Substitutions in a minibinder against a Streptomyces decarboxylase

The target is a Streptomyces decarboxylase, or possibly one domain of it: MRRIGHLVPSPSIGVERWSGQICRSVAIEAAHPVARTALPDVLCGPAIAPSQSGELTRSAALLADAGVDAVVWSGSSSDLHGVAHGRAVARRIEEVAGVPASTVTLGQLGLLARRGLTSLALVSPGSGQVAGRLADTYLAAGFTVVSVTALGLATAREAAELPVSRLRRMLAGADAPDAQCLVVTGTELPVAPVAALLERELGKPVYDGARVAIRTGLDLLGLAVDAPEWGELFSVQRHAGVCCDH

The starting binder has 68 residues: DIVTIRPVDTGVIIFVEKTDRDPDDDLDYPYELFVPKSDLAPGISFYELIDMFPKNKKNPRWIKKYRR

In silico complex, binder last:
């Protein structure tokens, strides 16, 4: 059994909410140990550099005690400080936990690059200030950010409890025709159960922090992914004429 | 409020949808502002633009369109 550890902001339940169901769908036997970090409200909190606070270090050590095979940091707060800071966070987690590590944003950026996607519409659940910082991180990484939408939600619980029919309508309204994909930041919004439906409606991939964190953990272990009911993110990518038997 | 920022060739469109109405707010919702490029520092970041918006939403040089 594989053990994929997740470092999460203390109010966030998105990864633990969906990880078991998604891994069963991809026929992977894995446990998803979670260690919380005592960070403030990630939706509207100040820009905190968690790599230097000791919170990630202590929580990563707790995941190491659980014998995890990989660690993913799923908080958006590290991404407010740019890609180089995100890489430093991942390296620090690797030093402490002794296993491969990444962040949800590094996983998202790598996914976009692997899929040849260069433009996106960004949706963030909280304040415009957070949304703007996240958009600038994507811009600095070389992506075109066609639009930035801040939903103005106040707490992680408010985001997590948003009715999925309302969330679906809000995300459809935030889409931009010129964007190749929709990127929903944070792990709190319950995109997972409606992601495939939204993708059919919008005609483009929809990514969210909870599903990306889960996929990132699978990628760190080189585990195969094929569960299209959870969206393009968990679908086998087509290769022109390539067959493994040849 | 739900706030959307969309860069275009001539400036930036800001679209605002109010979830709760402030009784002291004289603006109709939803509304759209256009910020011309001449009002923006070259290379302005999304963060800088969002930071300046609340202080400038009544700037007379920003064209307002009300979607009623």
């Amino acid at each position: 059994m594989r053990r994929i550890g997740h470092l999460v902001p203390s109010p966030s339940i998105g990864v633990e909410r969906w990880s078991g169901q998604i891994c069963r769908s991809v026929a992977i036997e894995a446990a998803h140990p979670v260690a919380r970090t005592a960070l403030p409200d990630v939706l509207c909190g100040p820009a905190i550099a968690p790599s230097q606070s000791g919170e990630l270090t202590r929580s990563a050590a707790l995941l190491a005690d659980a014998g995890v095979d990989a660690v993913v940091w799923s908080g958006s707060s590290s991404d407010l400080h740019g890609v180089a800071h995100g890489r430093a966070v991942a390296r620090r987690i690797e030093e402490v936990a002794g296993v491969p590590a990444s962040t949800v944003t590094l996983g998202q950026l790598g996914l976009l690059a692997r899929r040849g996607l260069t433009s996106l519409a960004l949706v963030s659940p909280g304040s415009g200030q957070v949304a703007g910082r996240l958009a600038d991180t994507y811009l600095a990484a070389g992506f075109t950010v066609v639009s930035v939408t801040a939903l103005g939600l106040a707490t992680a619980r408010e985001a997590a409890e948003l009715p999925v029919s309302r969330l679906r309508r809000m995300l459809a309204g935030a889409d931009a025709p010129d964007a190749q994909c929709l990127v929903v930041t944070g792990t709190e919004l319950p995109v997972a159960p409606v992601a495939a439906l939204l993708e059919r409606e919008l005609g483009k991939p929809v990514y969210d922090g909870a599903r990306v964190a889960i996929r990132t953990g699978l990628d760190l272990l080189g585990l195969a992914v094929d569960a299209p009911e959870w969206g393009e993110l968990f679908s086998v990518q087509r290769h022109a004429g390539v067959c493994c038997d040849h | 409020d739900i706030v959307t920022i969309r860069p275009v060739d001539t400036g930036v469109i800001i679209f605002v949808e109010k979830t709760d109405r402030d009784p002291d707010d004289d603006l109709d919702y939803p509304y759209e502002l256009f910020v011309p490029k001449s009002d923006l520092a070259p290379g302005i970041s999304f963060y800088e633009l969002i930071d300046m918006f609340p202080k400038n939403k009544k700037n007379p040089r920003w064209i307002k369109k009300y979607r009623r």

The site combines a target strand, around Ser147 to Ala150, with a helix spanning Gly128 to Leu139. The binder's first strand pairs with the target strand through backbone hydrogen bonds, while Phe46, Tyr47 and Ile50 of the binder's first helix face the target helix. All structures here are computed models, so every effect on binding is a prediction, not a measurement.

Each variant is built from and compared with the reference, the best design so far. Substitutions always refer to the binder.

What happens when P7V in the first strand joins F46T and I50N in the first helix?

Result: Predicted binding is greatly reduced. In the reference, Phe46 rests against the target's Gly132, Ala135, Leu139, Val145 and Val148, Ile50 meets target Gly128, and Pro7 makes only glancing contact. The variant cannot be placed reliably on the target. Loss of nonpolar packing is a plausible cause, but no single substitution can be blamed.

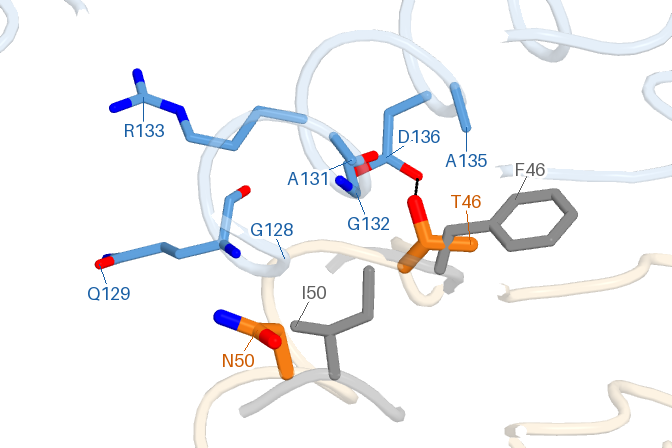
F46T and I50N near target Gly128, Gly132 and Ala135, with old side chains in gray, new ones in orange and target residues in blue. Throughout, dashed lines are the polar contacts of just the one model drawn; the text follows the consensus of the predictions, so the two can differ.

What does F46H do alone?

Result: This variant is predicted to bind far worse. Histidine keeps the backbone hydrogen bond to target Asp136 and adds another bond to it, but loses touch with target Leu139 and Val145. The added bond apparently cannot repay the cost of putting a smaller, polar ring on a hydrophobic patch.

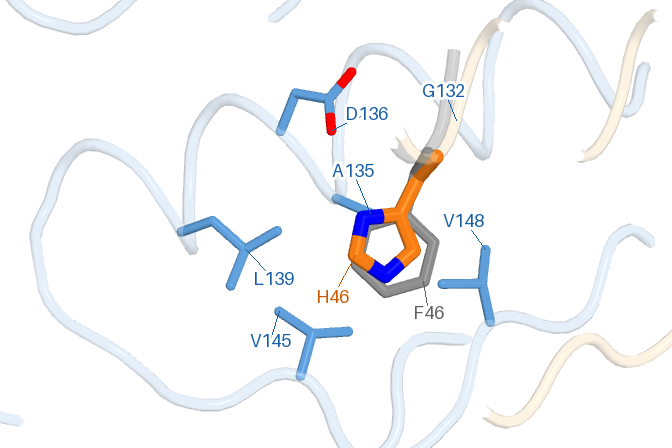
F46H with target Ala135, Asp136, Leu139 and Val145.

How does P54D, in the first helix, fare?

Result: It is predicted to boost binding and becomes the reference. Neither residue holds a steady contact with the target, although a salt bridge appears elsewhere, between binder Asp20 and target Arg166. Proline lacks the backbone hydrogen that helices use for bonding, so removing it may help indirectly by settling the helix.

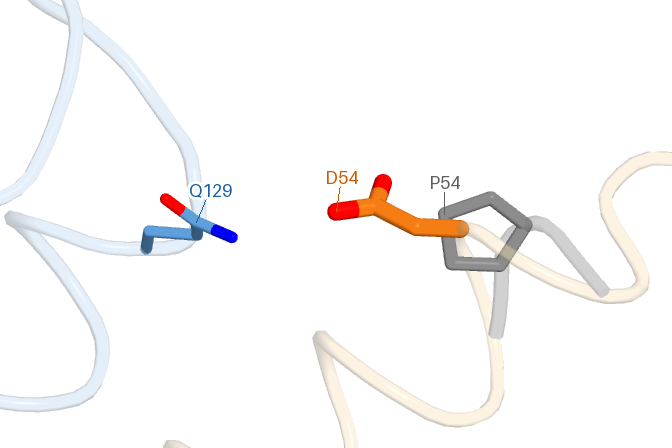
P54D with target Gln129.

Does D1P, at the binder's N-terminus, make a difference?

Result: Predicted binding is essentially unchanged, and the reference stays. Either residue only grazes target Ala150, Leu151 and Gly152. Contacts gained elsewhere, including a hydrogen bond from binder Ser45 to target Asp136, bring no evident advantage.

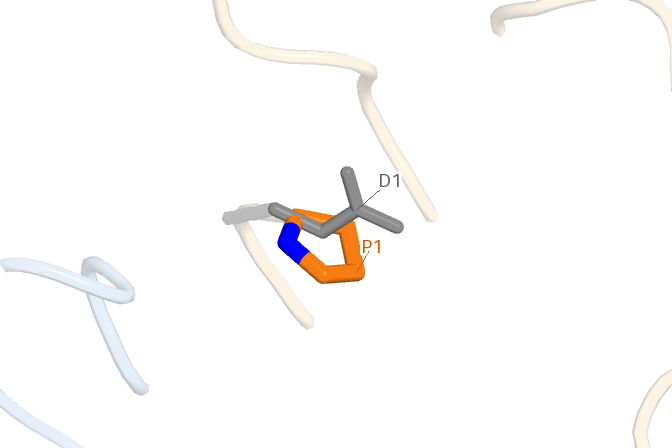
D1P, with no target residue close enough to be drawn.

What about D20Y, in a binder loop?

Result: It comes out about level in the prediction and is not kept. Asp20 forms a salt bridge with target Arg166 but also lies near the like charge of target Glu158. Tyrosine instead leans on target Leu153, Leu162 and Arg166. New packing and relief from repulsion may offset the lost attraction.

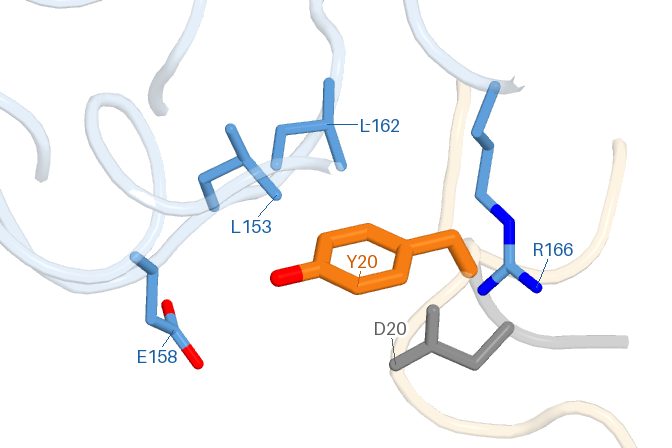
D20Y with target Leu153, Glu158, Leu162 and Arg166.

What follows from combining D1G and T19G, both in loops, with W62F in the second helix?

Result: The combination is expected to enhance affinity, and all three enter the reference. Gly1 remains at the fringe, Gly19 gives up threonine's hydrogen bonds with target Leu151 and Arg166, and position 62 has no lasting target contact before or after. These contacts do not explain the gain.

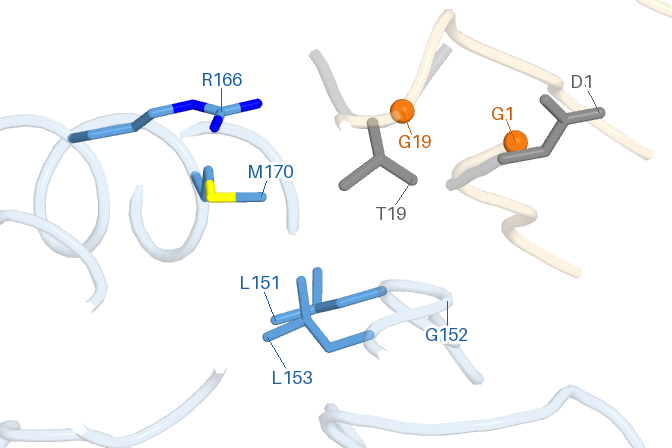
D1G and T19G with target Leu151, Gly152 and Arg166.

How does S45H, just before the first helix, compare?

Result: It comes out far behind in the prediction. Ser45 hydrogen-bonds to target Asp136, whereas histidine merely lies against it, and binder Tyr47 loses its packing with target Gln129. A small hydroxyl group seems to suit this carboxylate better than a bulky ring does.

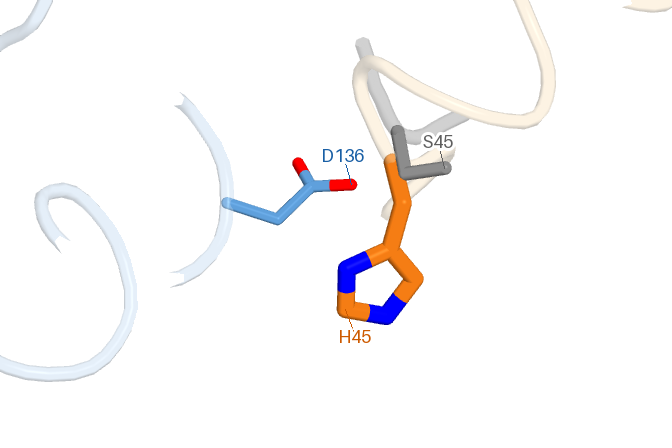
S45H with target Asp136.

What is the effect of G1I, T4Y and F46N together?

Result: They are predicted to diminish binding sharply. Ile1 stays peripheral. In the first strand, Tyr4 trades a hydrogen bond to target Thr149 for packing against target Thr149 and Ala174, while binder Arg6 loses its packing with target Ser147. Asn46 gains a hydrogen bond to target Asp136 but no longer reaches target Val145 and Val148. The resemblance to F46H makes position 46 a likely contributor, though its effect is not isolated here.

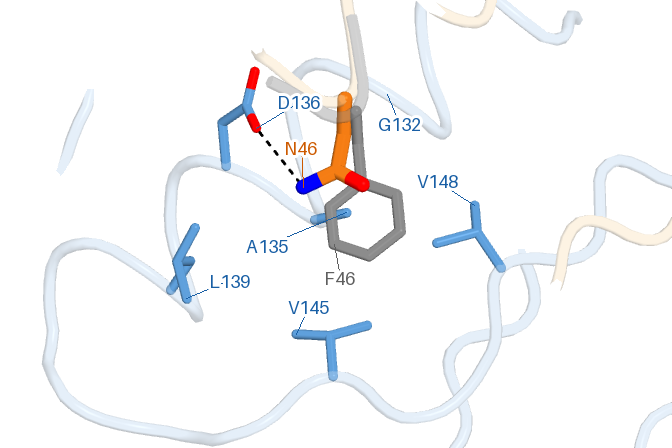
F46N with target Asp136, Val145 and Val148.

What does Y47L change in the first helix?

Result: Predicted binding holds about steady, and Tyr47 stays. Leucine preserves both the packing against target Gln129 and Arg133 and the backbone hydrogen bond to target Asp136. This suggests that the aromatic ring and its hydroxyl are dispensable.

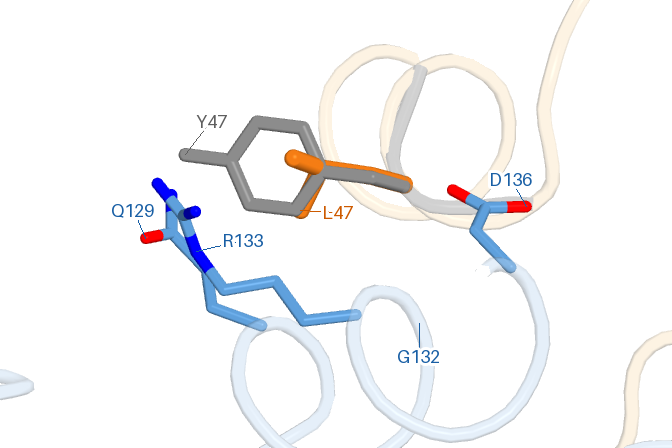
Y47L with target Gln129, Arg133 and Asp136.

How do G1P, G19T and I50F perform as a set?

Result: The variant comes out ahead in the prediction and becomes the reference. Pro1 remains marginal, and the restored Thr19 only brushes target Arg166. Where Ile50 meets just Gly128 on the target, Phe50 also covers Ala131, Gly132, Val148 and Ala150. These mostly small residues leave room for a broad ring to span helix and strand. That is a plausible source of the gain, although I50F is not tested alone.

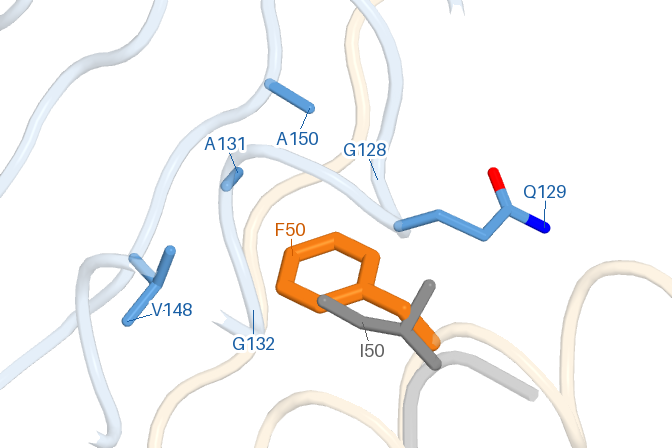
I50F with target Gly128, Ala131, Gly132, Val148 and Ala150.

What comes of P1M, F15R and R21D?

Result: The prediction shows little change in binding, so none is kept. Met1 hardly reaches the target, and position 15, in the second strand, has no stable contact with it. In its loop, Arg21 forms a salt bridge with target Glu158 and a hydrogen bond to the backbone of target Leu151. Aspartate loses both and brings like charges together, while binder Phe46 loses contact with target Leu139. The contacts leave this tolerance unexplained.

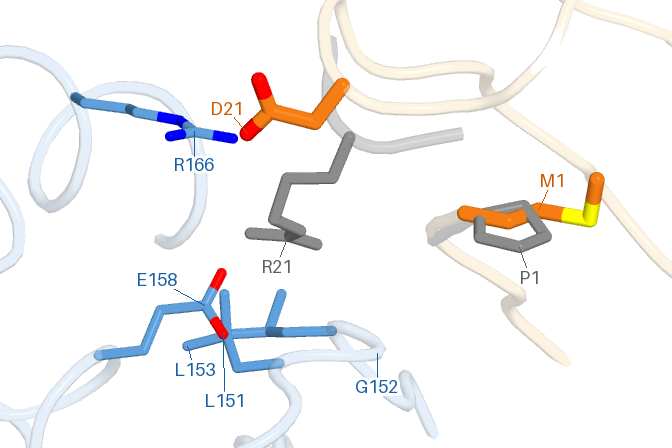
R21D and P1M with target Leu151, Gly152 and Glu158.

Does R6I, in the first strand, matter?

Result: Expected affinity is about the same, and Arg6 remains. Arginine lies against target Ser147 and pairs with target Asp178, while isoleucine only skims target Val146 and Ser147. The salt bridge may be worth little because water competes for both charges.

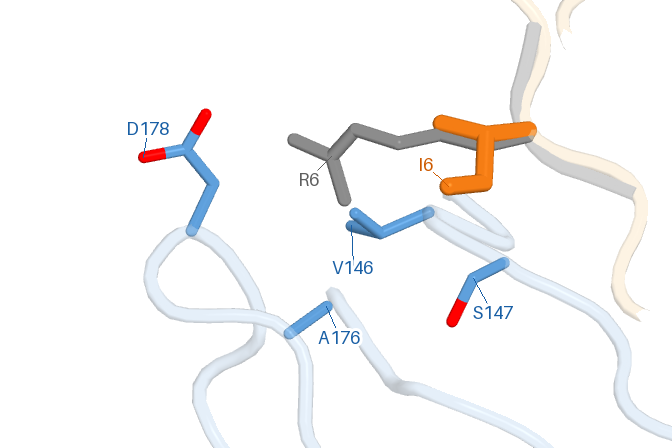
R6I with target Val146, Ser147 and Asp178.

What happens with the loop substitutions D9K, R21D and R67K?

Result: Predicted binding is roughly unchanged, and the reference stands. Positions 9 and 67 make no consistent target contact in either form. Asp21 again forfeits arginine's bonds to target Leu151 and Glu158 without an evident penalty.

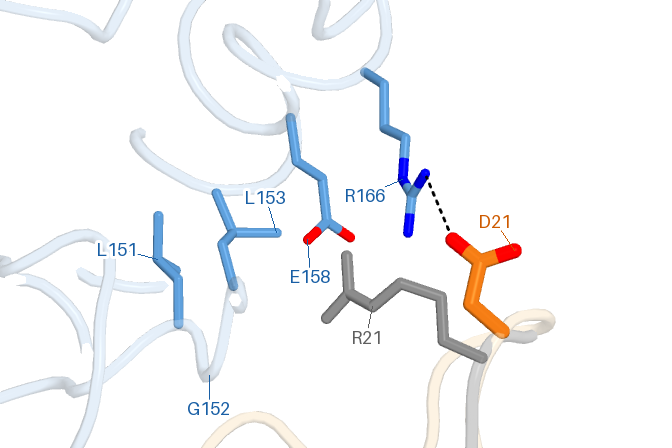
R21D with target Leu151, Glu158 and Arg166.

How does V3W fare in the first strand?

Result: It is expected to reduce affinity. The backbone hydrogen bond with target Ala150 survives, but binder Arg6 loses its packing against target Ser147. Valine's compact, branched shape favors strands, and the much larger tryptophan may disturb how this one sits.

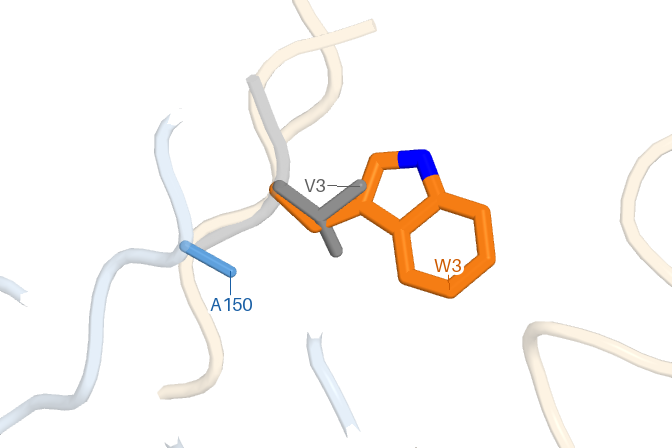
V3W with target Ala150.

What does R21D do by itself?

Result: It is predicted to bind about as well as the reference, which keeps Arg21. The hydrogen bond to target Leu151 and the salt bridge with target Glu158 both disappear. With no other substitution to compensate, these loop contacts appear to contribute little.

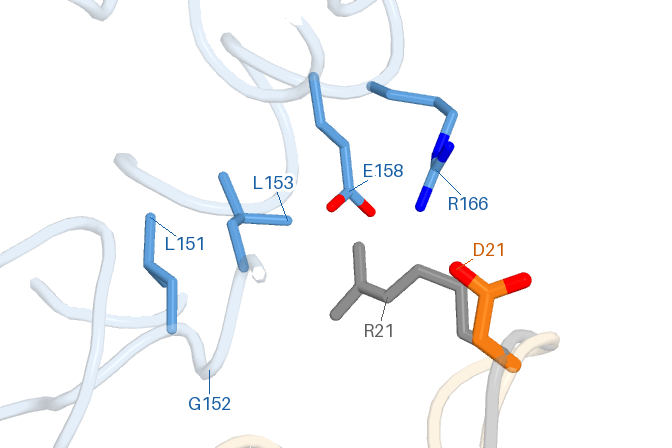
R21D with target Leu151, Leu153 and Glu158.

What is the outcome of V3Q, F46H and D54S together?

Result: Predicted binding is reduced, and the variant is set aside. Gln3 retains the backbone bond with target Ala150, and Ser54 loses a faint contact with target Gln129. His46 again exchanges contact with target Leu139 and Val145 for an added bond to target Asp136, and binder Phe50 loses its packing with target Ala150. Poorer hydrophobic coverage fits the other variants at position 46, but any of the three substitutions could contribute.

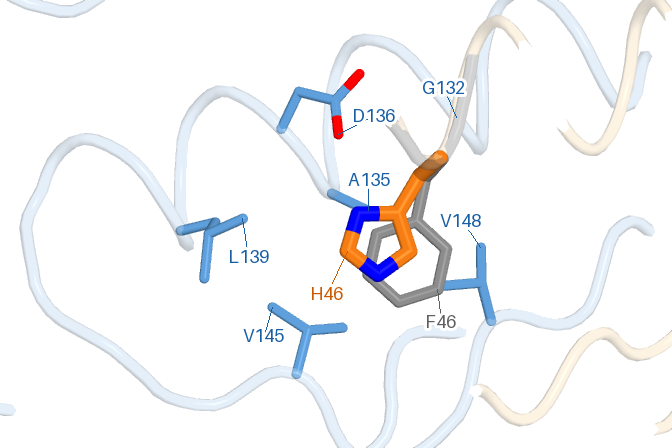
F46H with target Asp136, Leu139, Val145 and Val148.

The best design overall carries D1P, I50F, P54D and W62F and is predicted to bind far better than the start: PIVTIRPVDTGVIIFVEKTDRDPDDDLDYPYELFVPKSDLAPGISFYELFDMFDKNKKNPRFIKKYRR

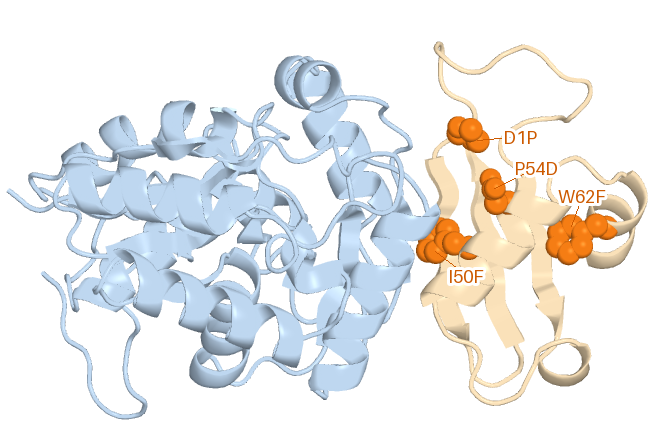
The whole final complex, with the target in pale blue, the binder in pale orange and side chains that differ from the start as orange spheres.

What does this target want from a binder? The predictions favor a paired strand beside a helix bearing large nonpolar side chains. Binder Val3 and Ile5 make backbone hydrogen bonds with target Ala150 and Val148, supported by Ile2 against target Leu151 and Met170 and by Thr4 bonding to target Thr149. Phe46 covers the hydrophobic patch between the target's helix and strand, and Phe50 extends that coverage, though its benefit is seen only in combination. Binder position 45 favors a small hydrogen-bonding serine over histidine, position 47 accepts tyrosine or leucine, and position 54 favors aspartate over proline, perhaps for the helix's sake.

The predictions argue against polar replacements for Phe46, even those that add a hydrogen bond, and against bulky rings at binder positions 3 and 45. The salt bridges made by binder Arg6, Asp20 and Arg21 can each be given up with little predicted effect, so the models favor preserving the strand pairing and aromatic packing first.